Designing a minibinder against a nucleotidyltransferase domain-containing protein

The target is a nucleotidyltransferase domain-containing protein, or possibly one domain of it: MIEQRFKLDKREKQKIRGILKEAIATIEEVEFAYIYGSFQEDCGFHDIDVAVYLSQTDDADPLKYELSLASMLERRIRFPVDVRVLSYNHAPNSFRYEVTRGEVVFSRNEELRFGFVERTWREYLDYKPVAEYILQELVDAT

The starting design is a 70-residue minibinder: SEELKEKIRERARKLREEIDKIKEETPKVEVARFVAIVLGSMVEGDGPMSEKLMKKLIKFGDKALELLKQ

Here is the predicted structure of the unmutated complex.
Amino acid sequence: MIEQRFKLDKREKQKIRGILKEAIATIEEVEFAYIYGSFQEDCGFHDIDVAVYLSQTDDADPLKYELSLASMLERRIRFPVDVRVLSYNHAPNSFRYEVTRGEVVFSRNEELRFGFVERTWREYLDYKPVAEYILQELVDAT
Amino acid sequence: SEELKEKIRERARKLREEIDKIKEETPKVEVARFVAIVLGSMVEGDGPMSEKLMKKLIKFGDKALELLKQ
């Protein structure tokens, strides 16, 4: 099976971002969402990687939800979409770090998003204790 | 509120400019880079931001700029 790689210019990508934002905004349980991965890069992409943070994420394996949401978004934007649920319980820290370096496409709760980003990055810096200490001190001072 | 967001953008921009002048990657530079990315990300989002959070982000930026001067 040969996967198709897409190349789009900045204007086309901005249209897709707009469609994603509008679609995600209709989903009340989504607190915020990111685009990450190769869609952000000039080298082309096989699918559009979207990560969502849900207001309620603790109990169930998110796979069914992820597949259902991916299917809905694909119908709206007409490109393959991969969806991952962000949560402290289901998403490893290295993945959360990657995602939070991406582009926020939607947010309805910026306080929650700031806390998620700060915790994710602080935990990621665990192997660099001087940097983690400095970041913690800056956050506590604010 | 838009005035506070512009102050956050200004801190993020200034942090990126100061970091670009520094060739050696140190813990201070790494933290400042994280702060710049966080500030940019927060003003990029469309969600409502309280004035309390915006003021906190401005201070976060100011302290990162001070860190780079040490």

Every binding effect and structure described here is a computational prediction, not a measurement.

The first trial, V31→Q/F60→I, is expected to reduce affinity sharply. In the starting binder, V31 on helix 2 nestles against the target's A131, I134 and L135, while F60 on helix 3 covers target L135, L138, V139 and T142. Glutamine brings a polar group to this greasy surface, and isoleucine probably covers less of it. The variant has no reliable bound structure, so these reasons are inferences.

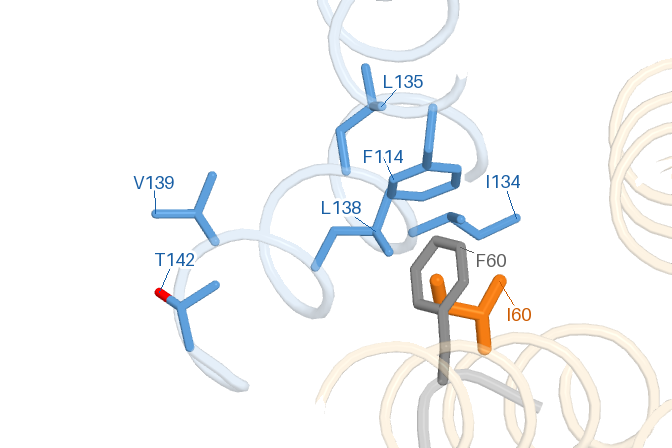
F60→I near target L135, L138 and V139, with the old side chain gray, the new one orange and the target's residues blue. Here and below, any dashes link polar atoms that lie close in one sampled model; some don't hold up in repeat predictions, and the text doesn't count them.

V31→A/F60→E also underperforms badly in silico. Alanine shortens the binder's reach toward the target's I134 and L135, and glutamate would put a charge beside target L138 and V139, where shedding its water is likely to be costly.

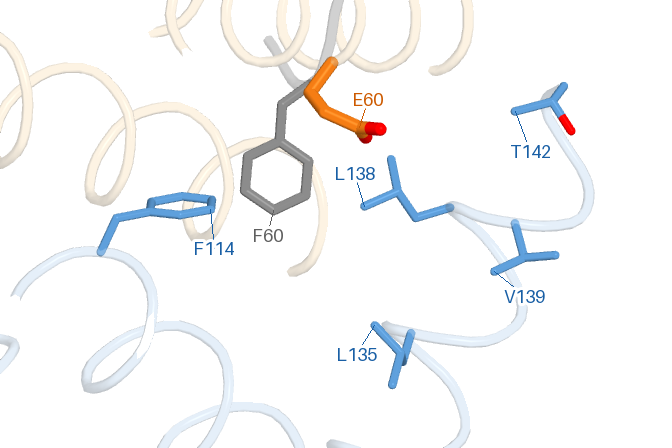
F60→E beside target L135, L138 and V139.

With L53→T/F60→H, predicted affinity is far lower. The binder's L53, on helix 3, lies against the target's E110, E111 and F114. Threonine is shorter and more polar, and histidine keeps a ring at position 60 but a less greasy one, so two hydrophobic contacts may weaken together.

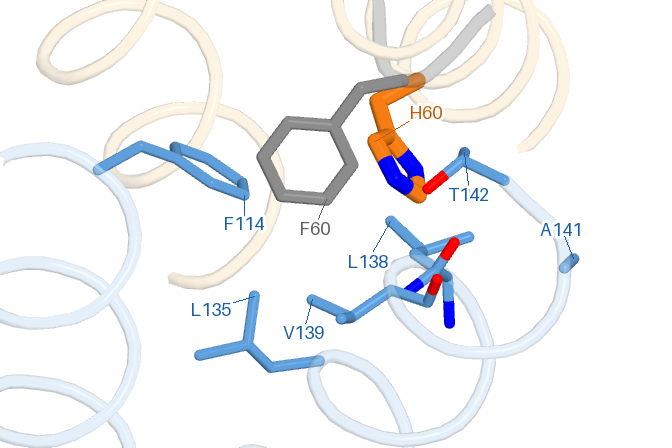
F60→H overlaid on the earlier pose, near target L135, L138 and V139.

M49→H/F60→N is predicted to diminish binding greatly. M49 sits in a binder loop and touches the target's E110. Its share of the loss is unknown, but a small amide at position 60 seems a poor substitute for a ring lying among the target's leucines and valine.

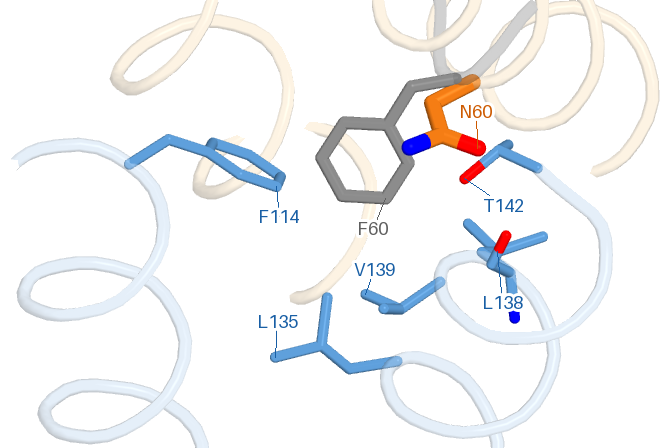
F60→N overlaid on the earlier pose, with target L135, L138 and V139.

Next comes P27→L/K63→P, which is predicted to be very damaging. P27 on binder helix 2 meets the target's V130 and A131, and K63 on helix 3 meets target L138 and A141. Proline cannot donate a backbone hydrogen bond and may distort helix 3, though the new leucine could also fit poorly.

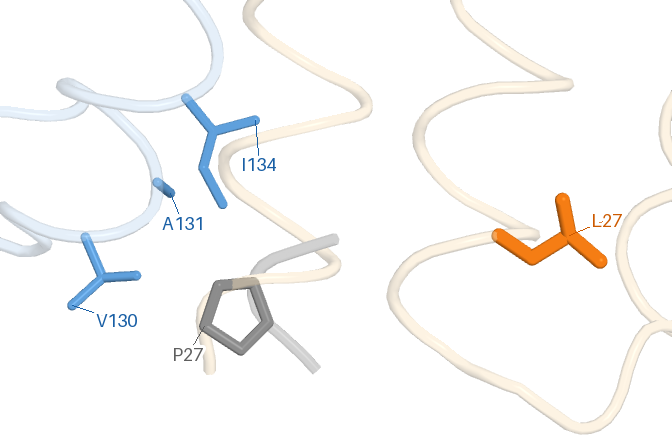
P27→L overlaid on the earlier pose, beside target V130, A131 and I134.

I37→N/K63→R outperforms the starting design in silico. On binder helix 2, asparagine touches the target's W121, as isoleucine did. Arginine keeps lysine's contacts with target L138 and A141 and adds a hydrogen bond to the A141 backbone. That bond, well suited to arginine's long reach and several donors, may explain the gain, but neither mutation is tested alone. Both carry forward into the parent sequence, the best design so far.

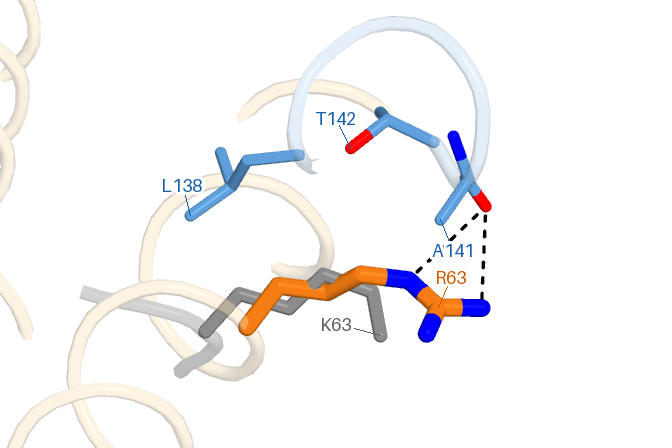
K63→R with target L138, A141 and T142.

Against this parent sequence, F34→M/K56→I/L57→Y has much lower predicted affinity. The ring of F34, on binder helix 2, rests among the target's W121, R122 and L135, and flexible methionine lacks its flat face. On helix 3, K56 only grazes the target, while L57 leans on target F114, where tyrosine may be too bulky.

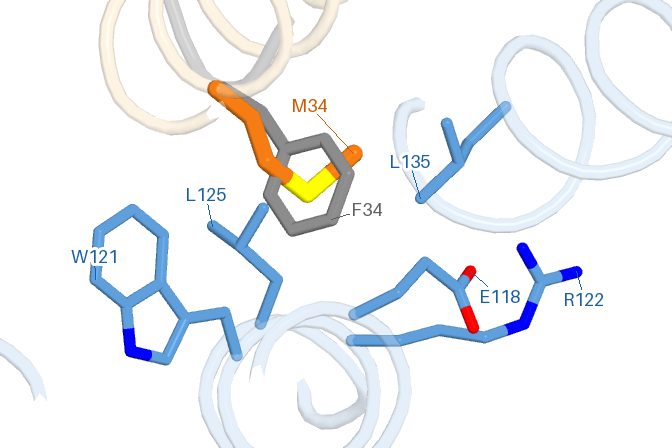
F34→M overlaid on the earlier pose, among target W121, R122 and L135.

V38→M/K59→Y is expected to reduce affinity substantially. V38 on binder helix 2 touches two target rings, F114 and W121, and a longer side chain may crowd them. K59 on helix 3 contacts the target's T142 and forms a hydrogen bond to its A141 backbone, which tyrosine may be unable to reproduce.

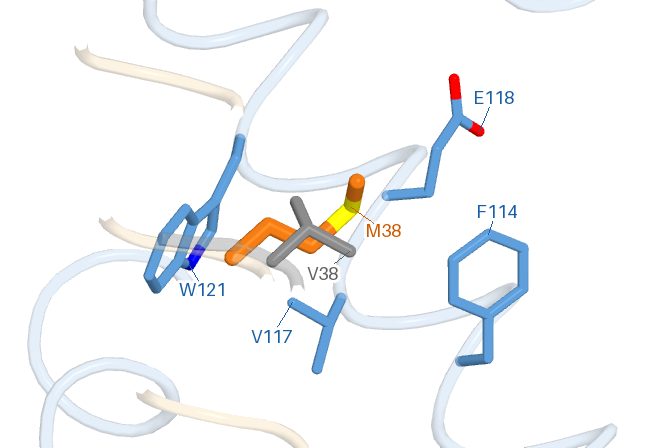
V38→M near target F114, V117 and W121.

The trial of S50→R/L53→N underperforms the parent sequence by a wide margin in silico. The binder's loop residue S50 forms a hydrogen bond to the target's E111. Arginine complements that charge but may be too long for the spot, and asparagine at position 53 takes a hydrophobic partner away from target F114.

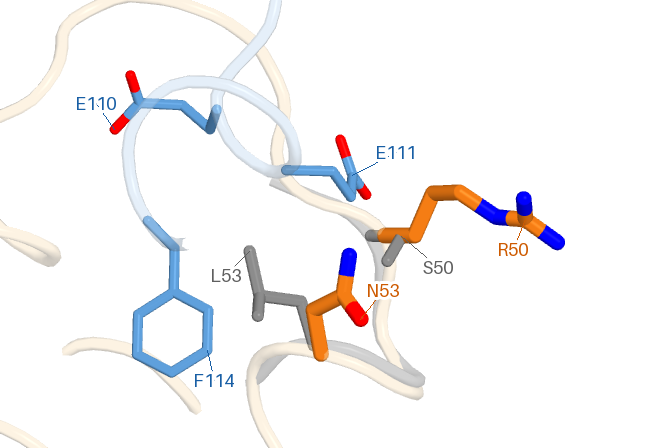
S50→R/L53→N overlaid on the earlier pose, with target E110, E111 and F114.

Three helix 3 mutations, K56→R/L57→I/L67→A, are together predicted to diminish binding severely. The first two look conservative, but isoleucine branches closer to the backbone than leucine and may sit differently against the target's F114. Alanine would probably give up the contact that binder L67 makes with target I134.

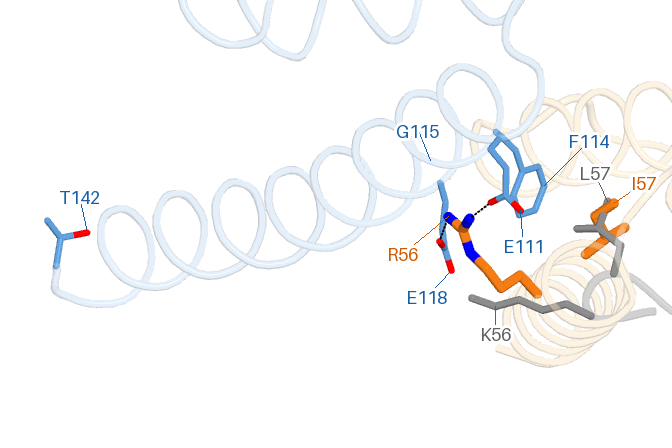
K56→R/L57→I near target F114, E118 and T142.

E30→Q/V31→I/F60→W is predicted to boost binding. On binder helix 2, E30 only brushes the target's K128 and A131, whereas glutamine settles against target Y127. Isoleucine keeps valine's three partners and also reaches Y127. F60 touches target L138 and V139 in the parent sequence; tryptophan extends this to F114, E118 and T142, with a hydrogen bond to T142. Larger hydrophobic side chains at positions 31 and 60 plausibly cover this surface better, although the credit cannot be divided. All three mutations join the parent sequence.

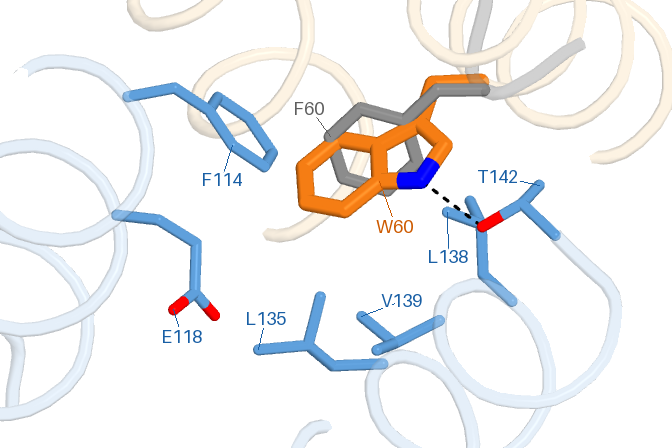
F60→W among target F114, E118, L138, V139 and T142.

For F34→H/K59→R/L67→I, predicted affinity is far lower. The binder's F34 now lies among the target's E118, W121, R122, Y127 and L135, a setting that may not suit the more polar histidine. Binder K59 makes only a glancing contact with target T142, while reshaping L67 could disturb its fit against target I134.

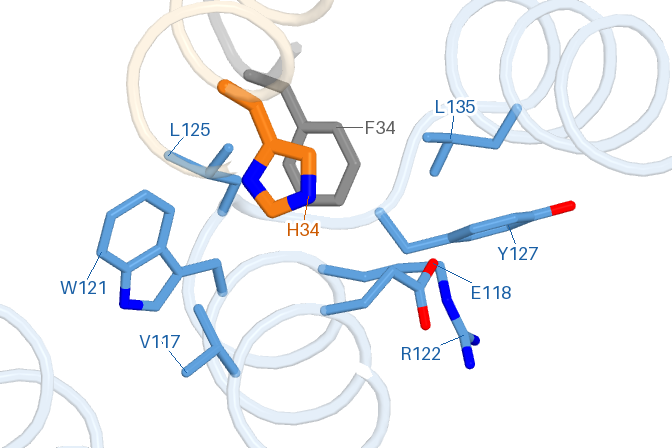
F34→H among target W121, R122, Y127 and L135.

S41→E/P48→K/W60→I is predicted to be highly damaging. S41 on binder helix 2 touches the target's W121 and makes a backbone hydrogen bond to its R113, and glutamate may be too large there. The loop residue P48 hardly engages the target. Isoleucine at position 60 probably forfeits much of tryptophan's broad contact and cannot make its side-chain hydrogen bond.

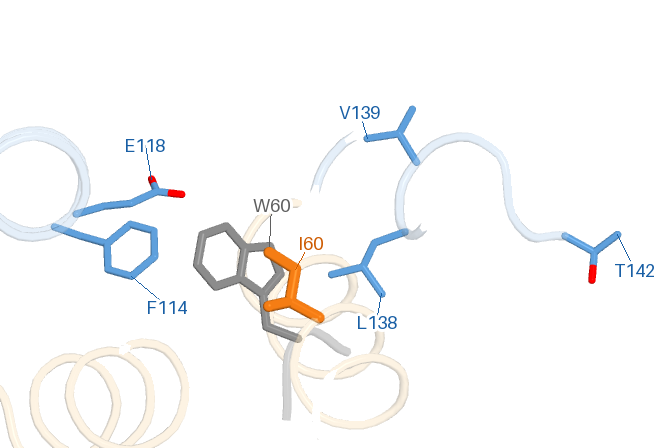
W60→I with target F114, L138, V139 and T142.

M49→N/L57→M/R63→F underperforms heavily in silico. In the parent sequence, M49 meets the target's E110, L57 its F114, and R63 its L138 and A141. Asparagine shortens the loop side chain, methionine is floppier than leucine, and phenylalanine removes a charge. The contacts do not reveal which change matters most.

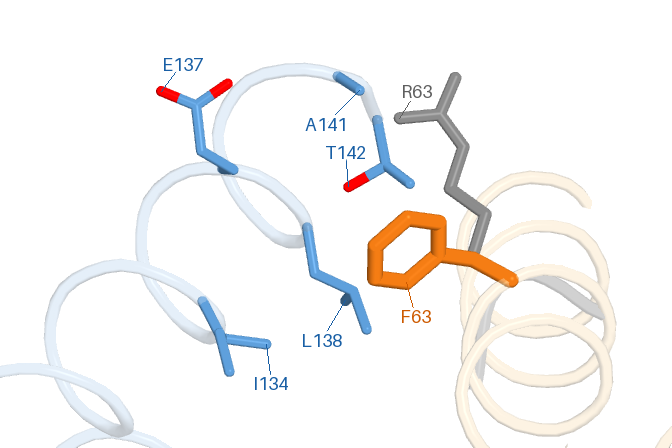
R63→F overlaid on the earlier pose, near target E137, L138 and A141.

K7→E/S41→T is expected to enhance affinity greatly. Threonine keeps serine's backbone hydrogen bond to the target's R113 and its contact with target W121. It also regains a second hydrogen bond to R113, one that serine made in the starting design, perhaps because the added methyl steadies the hydroxyl. Position 7, on binder helix 1, has no lasting target contact before or after, but could help indirectly through charge or helix stability. The gain comes even though binder F34 loses touch with target E118, and both mutations are kept.

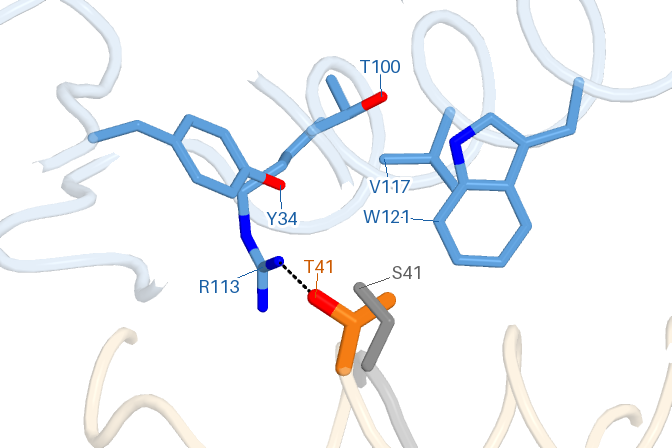
S41→T beside target R113, V117 and W121.

With N37→L/L53→M, predicted affinity is much lower than for the new parent sequence. The binder's N37 touches the target's W121, and its L53 touches target E111 and F114. Both replacements look reasonable beside aromatic rings, and the contacts do not explain the loss.

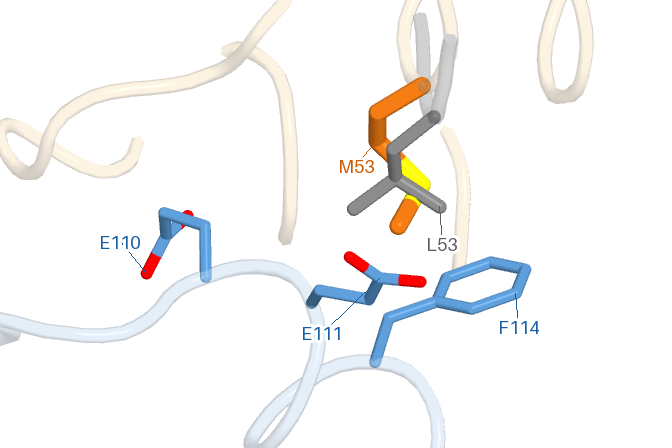
L53→M with target E110, E111 and F114.

The best design overall carries K7→E/E30→Q/V31→I/I37→N/S41→T/F60→W/K63→R. It far outperforms the start in silico, and its interface is modelled with confidence.

Its sequence is: SEELKEEIRERARKLREEIDKIKEETPKVQIARFVANVLGTMVEGDGPMSEKLMKKLIKWGDRALELLKQ

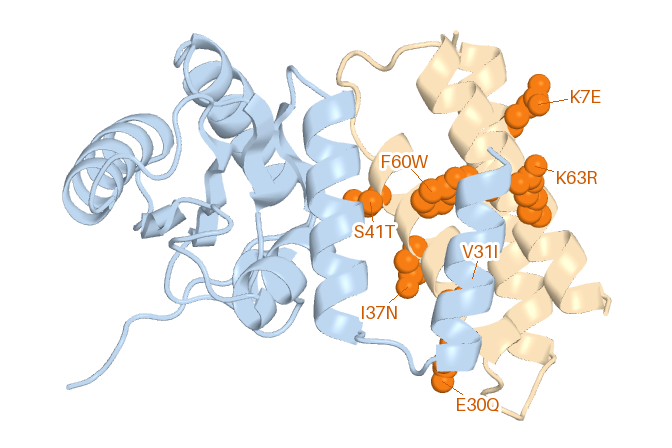
The final complex, with the target pale blue, the binder pale orange and the side chains that differ from the start as orange spheres.

The predictions favor a binder that lays two helices across the target's hydrophobic surface. Binder helix 2 supplies isoleucine at 31 for the target's Y127, A131, I134 and L135, phenylalanine at 34 for target W121 and its neighbors, and a compact valine at 38 for target F114 and W121. Helix 3 supplies leucines at 53 and 57 for target F114, leucine at 67 for target I134, and a large aromatic at 60, with tryptophan spanning target F114, L138, V139 and T142.

Around this core, the favored binder residues are polar: glutamine at 30 and asparagine at 37 against target rings, threonine at 41 bonding to target R113, serine at 50 bonding to target E111, and arginine at 63 beside target A141. The binder's D46, never varied, forms a salt bridge with target K21.

The predictions argue against smaller or more polar side chains at binder positions 31, 34, 53 and 60, proline within helix 3, and assuming that hydrophobic residues are interchangeable at 38, 53 and 57. Because every trial changes several residues at once, these preferences are inferred from combinations.